# Editing a nanobody against the exodeoxyribonuclease VII small subunit

The target is the exodeoxyribonuclease VII small subunit from Allobaculum: MVQKTTAIPAPLDAQGQPMSFQKAMKRLEEIVNQLNDPNLDLETALVLYKEGLQISQFCSQQLDQFQMEMNQLSAQANRGDVHEA

The starting nanobody, numbered sequentially like the target, is: EVQLQASGGGLVQAGGSLRLSCAASRSISGFYFMGWYRQAPGKQRELVASIYIGSPIYYPDSVKGRFAISRDNAENTVYLQMNSLKPEDTAVYYCNTVDVSFRDFWGQGTQVTVSS

Modelled complex:
């Protein structure tokens, strides 16, 4: 399976609107809580699990972008003092 | 590719009922979002019902208590039961689904006309 490096789109909320990073993190928490419910039926669990994987990838992408932006700001503040061998 | 076919629209008297159907060309068990939207002439498209897996079903106040969304995974169909119809419900109704890879699919519209 070949995984593309293209940007992962924001997931939709229940009102059909793209989620912010904060809403996506909250949804991921809700999915994890529901997956811990022993009464959850299998079909619902599989959809929640797959949605959770996609949301996790979206959130990881957002964090990577934050890290790159923070590194750039740190390099600017240090006038190119950033060490990268 | 997923094809969505919306049907069940028509002309109905105020106070009447209609049931819209949205048949999918493949299994809907892999979609986390299924919704019905409507668009009246000169107005923006608005969501009138949605199923978001693991969350309560959503309705805006304008249709809450009158509209009911449901799905039948065995028939790959999403329904919208519309009761106590009002002239302001007159619009083209569209179904939409989003799979767990966040790809969204839209059906052709079906016209609903509610006469006074």
């Amino acid at each position: 399976m070949v995984q593309k490096t293209t940007a992962i789109p924001a997931p939709l909320d229940a009102q059909g609107q793209p989620m912010s990073f904060q809403k996506a993190m909250k949804r991921l928490e809700e999915i994890v809580n529901q997956l811990n419910d022993p009464n959850l039926d299998l079909e619902t669990a599989l959809v929640l699990y797959k949605e959770g994987l996609q949301i996790s990838q979206f959130c990881s992408q957002q964090l990577d972008q934050f890290q790159m932006e923070m590194n750039q700001l740190s390099a600017q503040a240090n006038r190119g003092d950033v060490h990268e061998a | 590719e997923v094809q969505l076919q919306a049907s069940g629209g028509g002309l109905v008297q105020a106070g009447g009922s209609l049931r819209l159907s949205c048949a999918a060309s493949r299994s809907i068990s892999g979609f986390y979002f299924m919704g019905w939207y409507r668009q009246a002439p000169g107005k923006q498209r608005e969501l009138v019902a949605s199923i978001y897996i693991g969350s309560p079903i959503y309705y805006p106040d304008s249709v809450k208590g009158r509209f009911a969304i449901s799905r039948d995974n065995a028939e790959n169909t999403v329904y919208l039961q519309m009761n106590s119809l009002k002239p302001e419900d007159t619009a083209v109704y569209y179904c939409n689904t989003v799979d767990v890879s966040f790809r969204d699919f839209w059906g052709q519209g079906t016209q609903v006309t509610v006469s006074s």

All structures and binding changes here are computed, reflecting how a predictive model rates each interface rather than any measurement.

## Y32→R and S101→K

Do Y32→R in CDR1 and S101→K in CDR3 tend to improve or spoil binding? They are predicted to spoil it. In the parent (the best design so far), Y32 hydrogen-bonds to the target's L12 backbone and packs against its E51, while S101 grazes its Q54. The mutant cannot be placed reliably, and either new positive charge could be responsible.

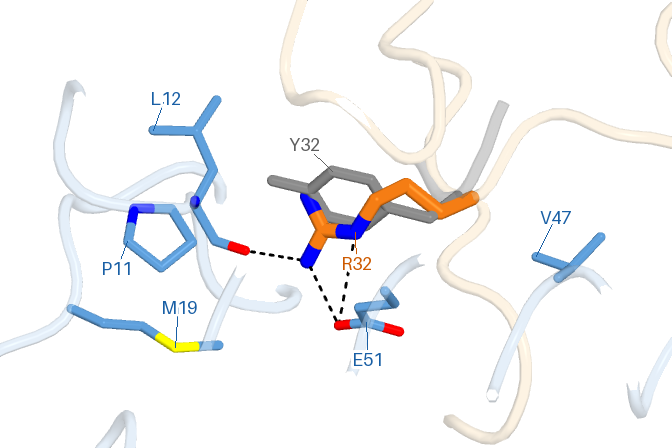
Y32→R near target L12 and E51, with the old side chain gray, the new one orange and target residues blue. Throughout, dashed lines are the polar contacts of just the one model drawn; the discussion ignores those that don't recur across predictions.

## S29→W and Y58→G

Consider S29→W in CDR1 with Y58→G in CDR2. Do they raise, lower or preserve binding? They lower it, by prediction. The parent's S29 only brushes target V47, while Y58 rests on target Q15. The mutant's position is uncertain, so added bulk and a lost ring both remain possible causes.

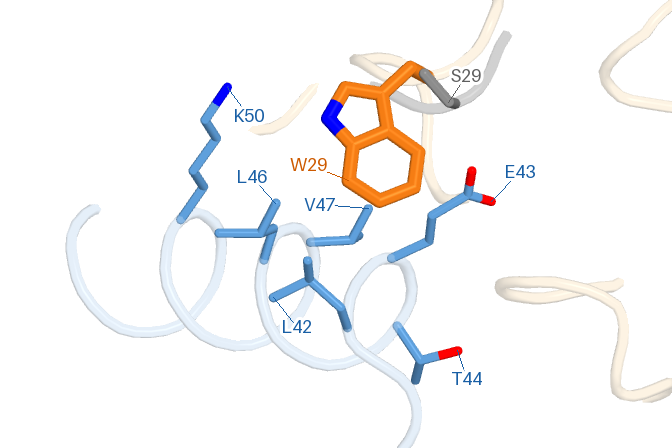
S29→W, laid onto the parent's pose, near target E43, T44 and V47.

## Y52→D

Is binding preserved with Y52→D in CDR2? No, predicted binding falls. Y52 hydrogen-bonds to the target's L12 backbone, R27 and E51, and packs against D13, A14, M19, R27 and E51. The mutant finds no dependable pose. Aspartate is probably too short to span this site, and brings negative charge toward target D13 and E51.

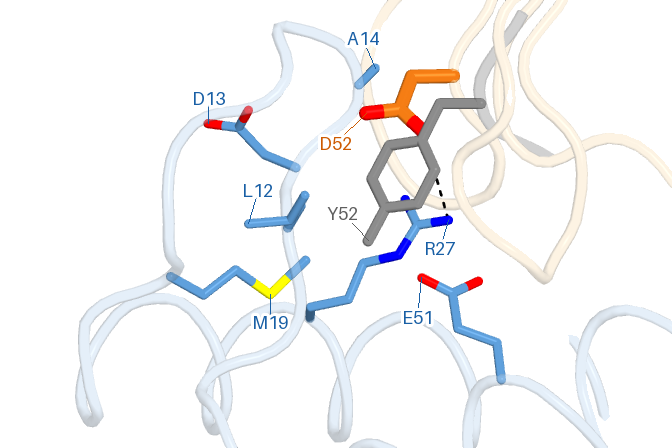
Y52→D among target L12, D13, R27 and E51.

## Y32→F and V98→P

Would Y32→F with V98→P in CDR3 help or harm binding? The model expects harm, and cannot settle on a placement. Phenylalanine lacks the hydroxyl that Y32 offers the target's L12 backbone. V98 hardly reaches L12, but proline could distort the binder's backbone. Neither effect is isolated.

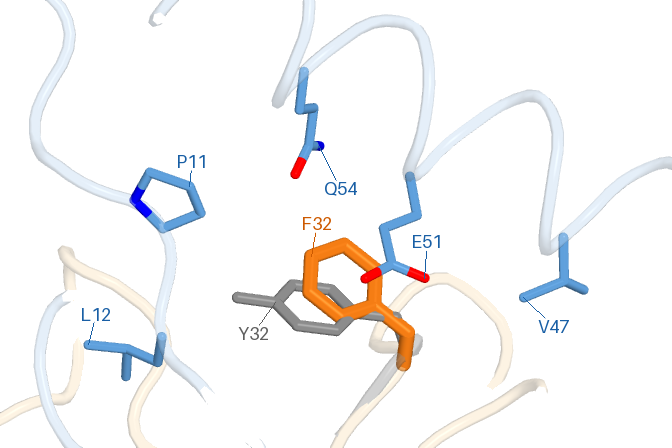
Y32→F near target L12 and E51.

## S55→N

Take S55→N in CDR2. Does binding rise, fall or hold? It is predicted to hold. Serine's hydrogen bond to target R27 gives way to light contact with R27 and E30, suggesting that this bond is dispensable. The parent stays unchanged.

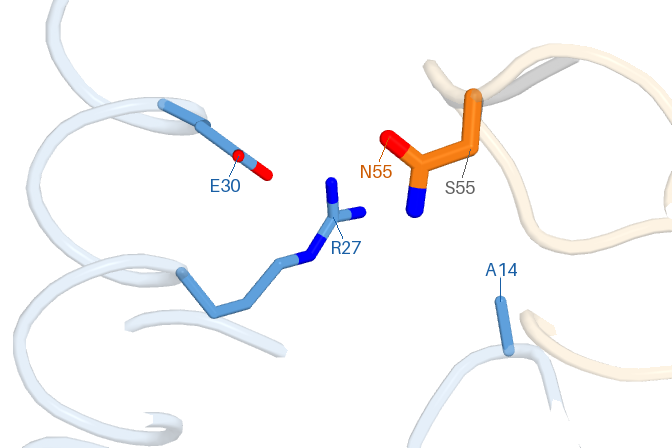
S55→N beside target R27 and E30.

## S50→A

Does binding survive S50→A in CDR2 intact? No, it drops in the model. S50 hydrogen-bonds to the backbone of target A14, and the mutant has no trustworthy pose. Alanine lacks only the hydroxyl, so that bond probably helps hold the target's loop.

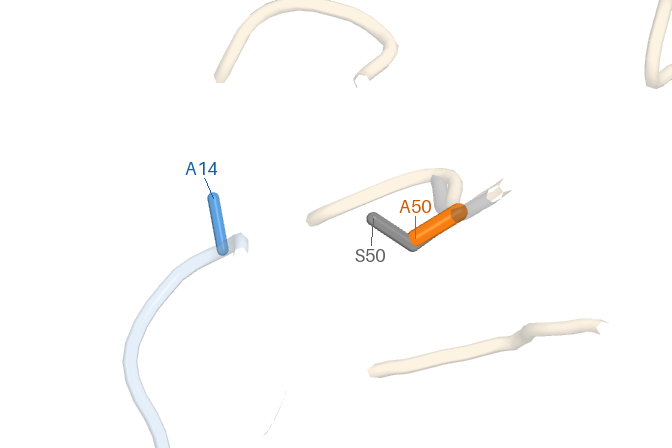
S50→A, laid onto the parent's pose, beside target A14.

## F33→I and F102→G

Do F33→I in CDR1 and F102→G in CDR3 tend to strengthen or weaken binding? The prediction is weaker binding. F33 lies against target A14 and G16, and F102 against target P9, P11 and Q54. Losing broad, flat rings could explain the mutant's uncertain placement, though their shares cannot be separated.

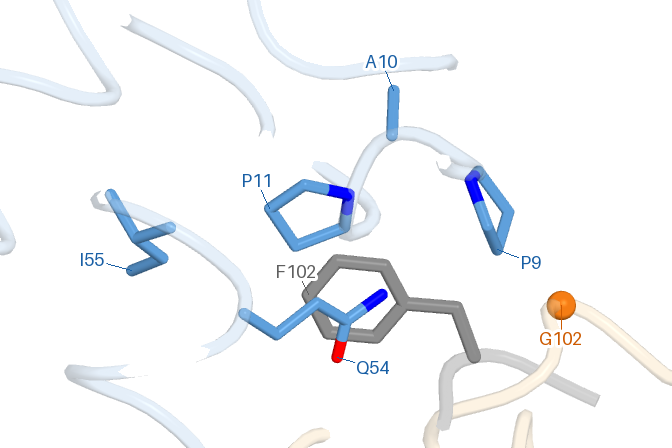
F102→G near target P9, P11 and Q54.

## F102→W

Consider F102→W alone. Does it raise, lower or preserve binding? It lowers computed binding and leaves the pose in doubt. Tryptophan is still aromatic, but may be the wrong size or shape for the space that phenylalanine fills against target P9, P11 and Q54.

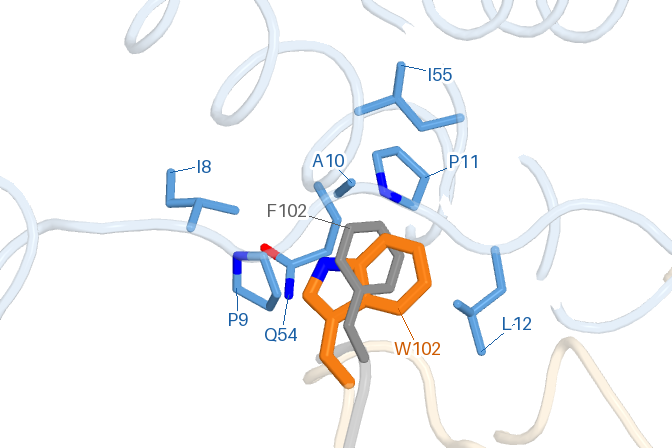
F102→W among target P9, P11, Q54 and I55.

## G54→W and Y58→L

Is binding maintained with G54→W and Y58→L, both in CDR2? No, a reduction is predicted. G54's backbone hydrogen-bonds to target Q34, and Y58 packs against target Q15. Tryptophan may crowd the site, or leucine may cover Q15 poorly; without a reliable mutant pose, the cause stays open.

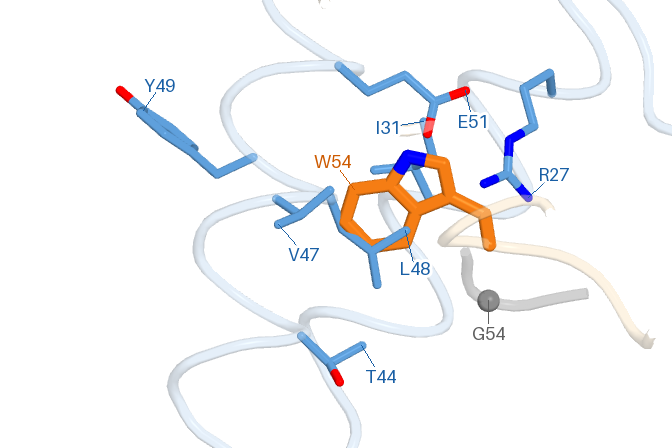
G54→W, laid onto the parent's pose, near target R27, I31 and L48.

## V100→T

Does V100→T in CDR3 tend to improve or spoil binding? It spoils predicted binding, and no clear pose emerges. V100 packs against target K50. Threonine has a similar shape but swaps a methyl for a hydroxyl, which suggests that this spot favors nonpolar contact, perhaps with the lysine's hydrocarbon stem.

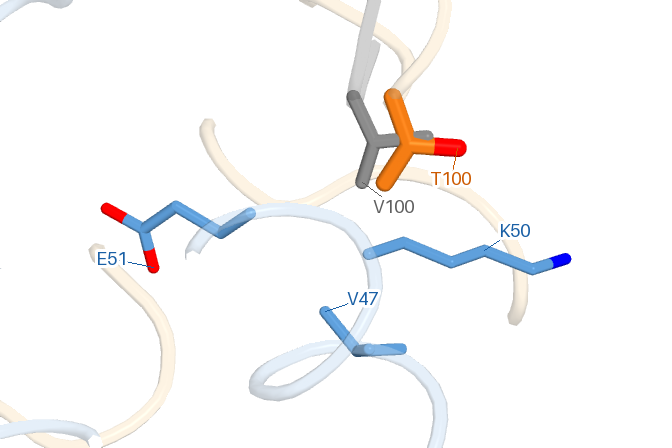
V100→T near target V47, K50 and E51.

## Y32→L

Take Y32→L. Does binding go up, go down or stay level? It stays about level in the model. Leucine loses the hydrogen bond to the target's L12 backbone but still packs against E51, and the binder's F102 gains contact with target I55. Neither ring nor hydroxyl seems essential here. The parent keeps Y32.

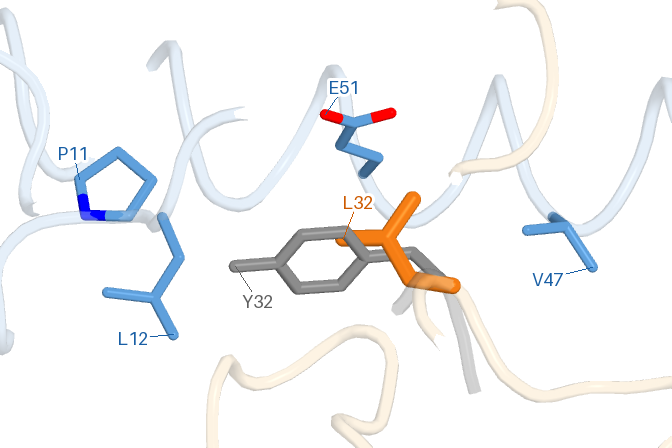
Y32→L near target L12 and E51.

## F31→L and S101→Q

Is binding preserved with F31→L in CDR1 and S101→Q? Preserved and improved, the model predicts. Leucine skims target V47 as phenylalanine did, while the longer glutamine packs against target Q54, which serine scarcely reached. The binder's F102 gains target I55, although Y52 stops packing against target E51 and S55 loses its bond to target R27. Neither edit can be credited alone, and both enter the parent.

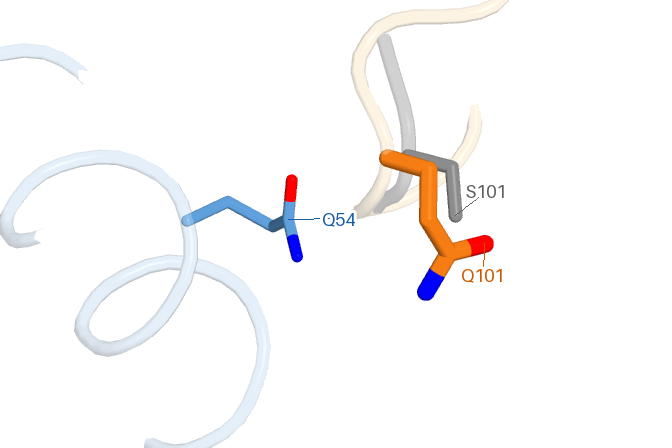
S101→Q beside target Q54.

## F33→Y and I53→L

Would F33→Y with I53→L in CDR2 help or harm binding? Predicted binding suffers greatly. In the parent, F33 rests on target G16, while I53 packs against target V47 and L48 and hydrogen-bonds through its backbone to R27. The mutant cannot be positioned with confidence. An added hydroxyl or shifted branching could each upset a close fit.

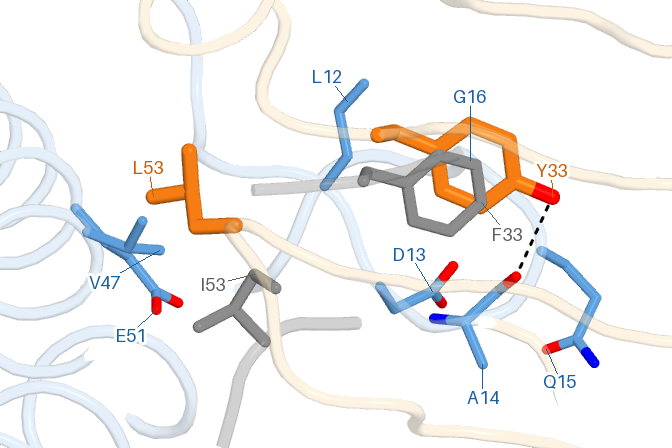
F33→Y and I53→L near target A14, G16 and V47.

## Y52→R

Consider Y52→R. Does it raise, lower or preserve binding? It raises predicted binding greatly. Arginine keeps the hydrogen bond to the target's L12 backbone and the packing against D13 and R27. It gives up packing on A14 and hydrogen bonds to R27 and E51, and sits close to R27's like charge.

Elsewhere, the binder's S55 regains its bond to target R27, framework N73 bonds to target E43, and Q101's backbone bonds to target Q54. Arginine's reach and charge may suit a site near acidic residues, as aspartate's did not, though the gain may come from the wider adjustment. R52 is carried forward.

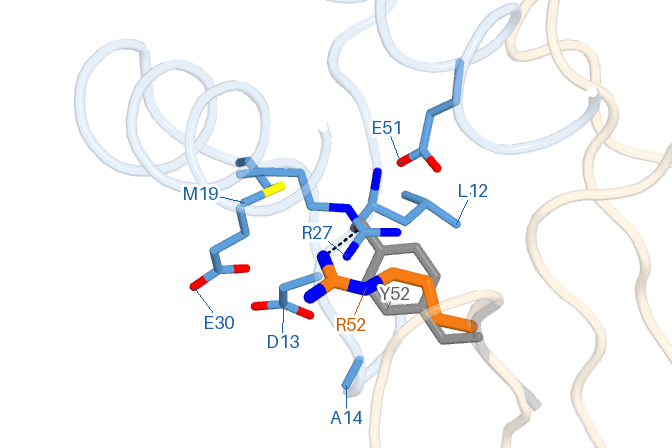
Y52→R among target L12, D13, R27 and E51.

## I53→H

Does binding hold up with I53→H? No, it falls sharply in the model, and the pose becomes uncertain. Isoleucine's branched hydrocarbon suits target V47 and L48, whereas histidine's polar ring probably fits that greasy patch badly.

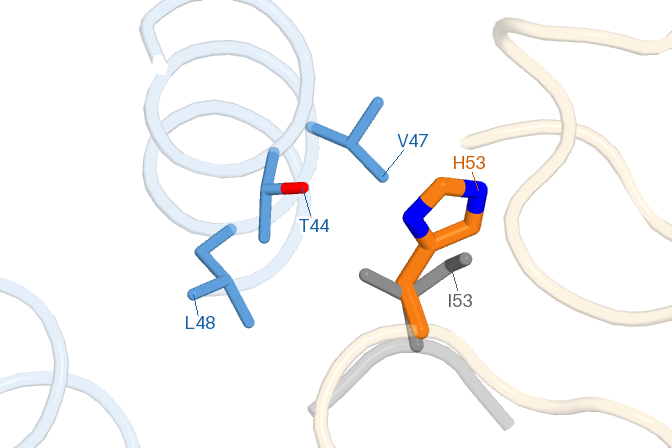
I53→H near target T44, V47 and L48.

## V98→A

Does V98→A tend to strengthen or weaken binding? It is predicted to strengthen it. Both valine and alanine make only glancing contact with target L12, so the contacts do not explain the gain. A98 joins the parent.

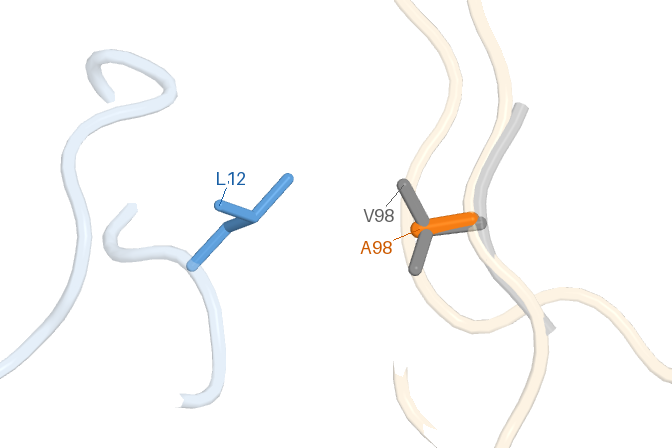
V98→A beside target L12.

## F102→Y

Take F102→Y. Does binding rise, fall or hold? Computed binding falls steeply. F102 now nestles against target P9, P11, E51, Q54 and I55. Tyrosine keeps no consistent target contact, and the binder's V100 loses its packing against target E51. The site apparently cannot accommodate the extra hydroxyl.

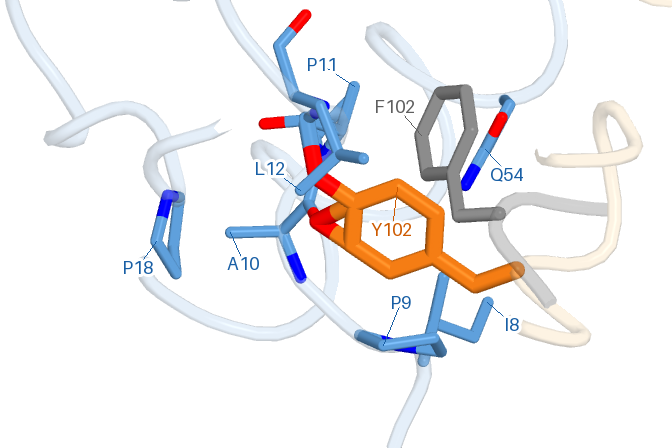
F102→Y near target P9, P11 and Q54.

## Y58→W

Is binding preserved with Y58→W? Yes, predicted binding is essentially unchanged. Tryptophan lies against target A14 and Q15 just as tyrosine does, so either ring seems to serve. The parent keeps Y58.

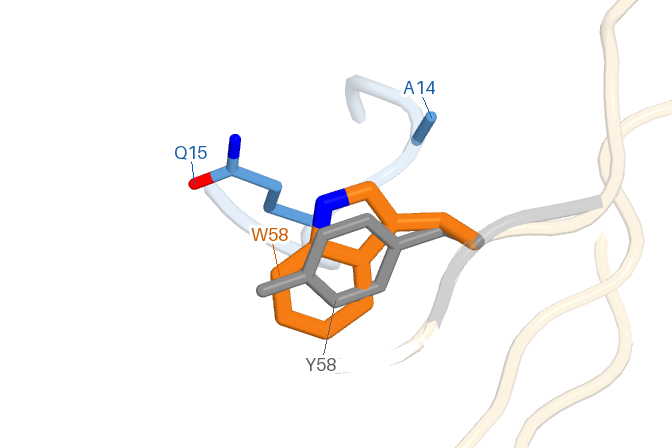
Y58→W beside target A14 and Q15.

## What this target wants from a binder

The best design carries F31→L, Y52→R, V98→A and S101→Q. It has a confidently modelled interface and is predicted to bind far better than the start.

Its sequence is: EVQLQASGGGLVQAGGSLRLSCAASRSISGLYFMGWYRQAPGKQRELVASIRIGSPIYYPDSVKGRFAISRDNAENTVYLQMNSLKPEDTAVYYCNTADVQFRDFWGQGTQVTVSS

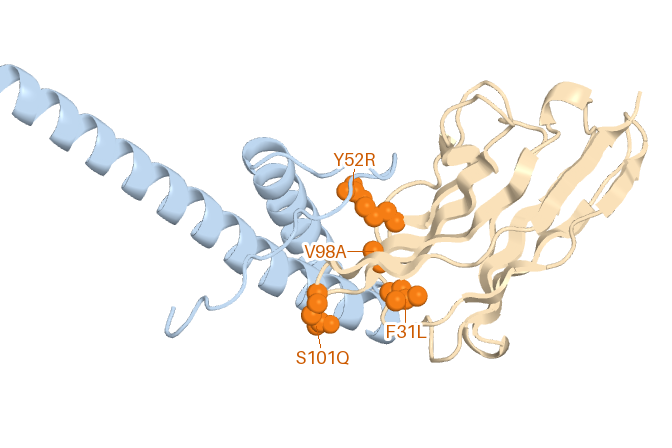
The final complex, with the target pale blue, the binder pale orange and side chains that differ from the start as orange spheres.

Along the target's loop from L12 to G16, the predictions favor hydrogen bonds to the backbone from the binder's S50 and R52. Position 52 does best with long, positive arginine, even beside target R27. The binder's F33 and an aromatic residue at 58 pack against the same loop.

On the target's helices, they favor nonpolar binder side chains: I53 against V47 and L48, V100 against K50 and E51, and F102 between the loop's prolines and Q54 and I55. Alanine is favored at binder position 98, while L31 and Q101 are supported only as a pair. Leucine at 32 and asparagine at 55 are tolerated.

The predictions argue against removing the hydroxyl at binder position 50, putting aspartate at 52, making 53 or 100 more polar, or replacing F102 with even a similar aromatic ring.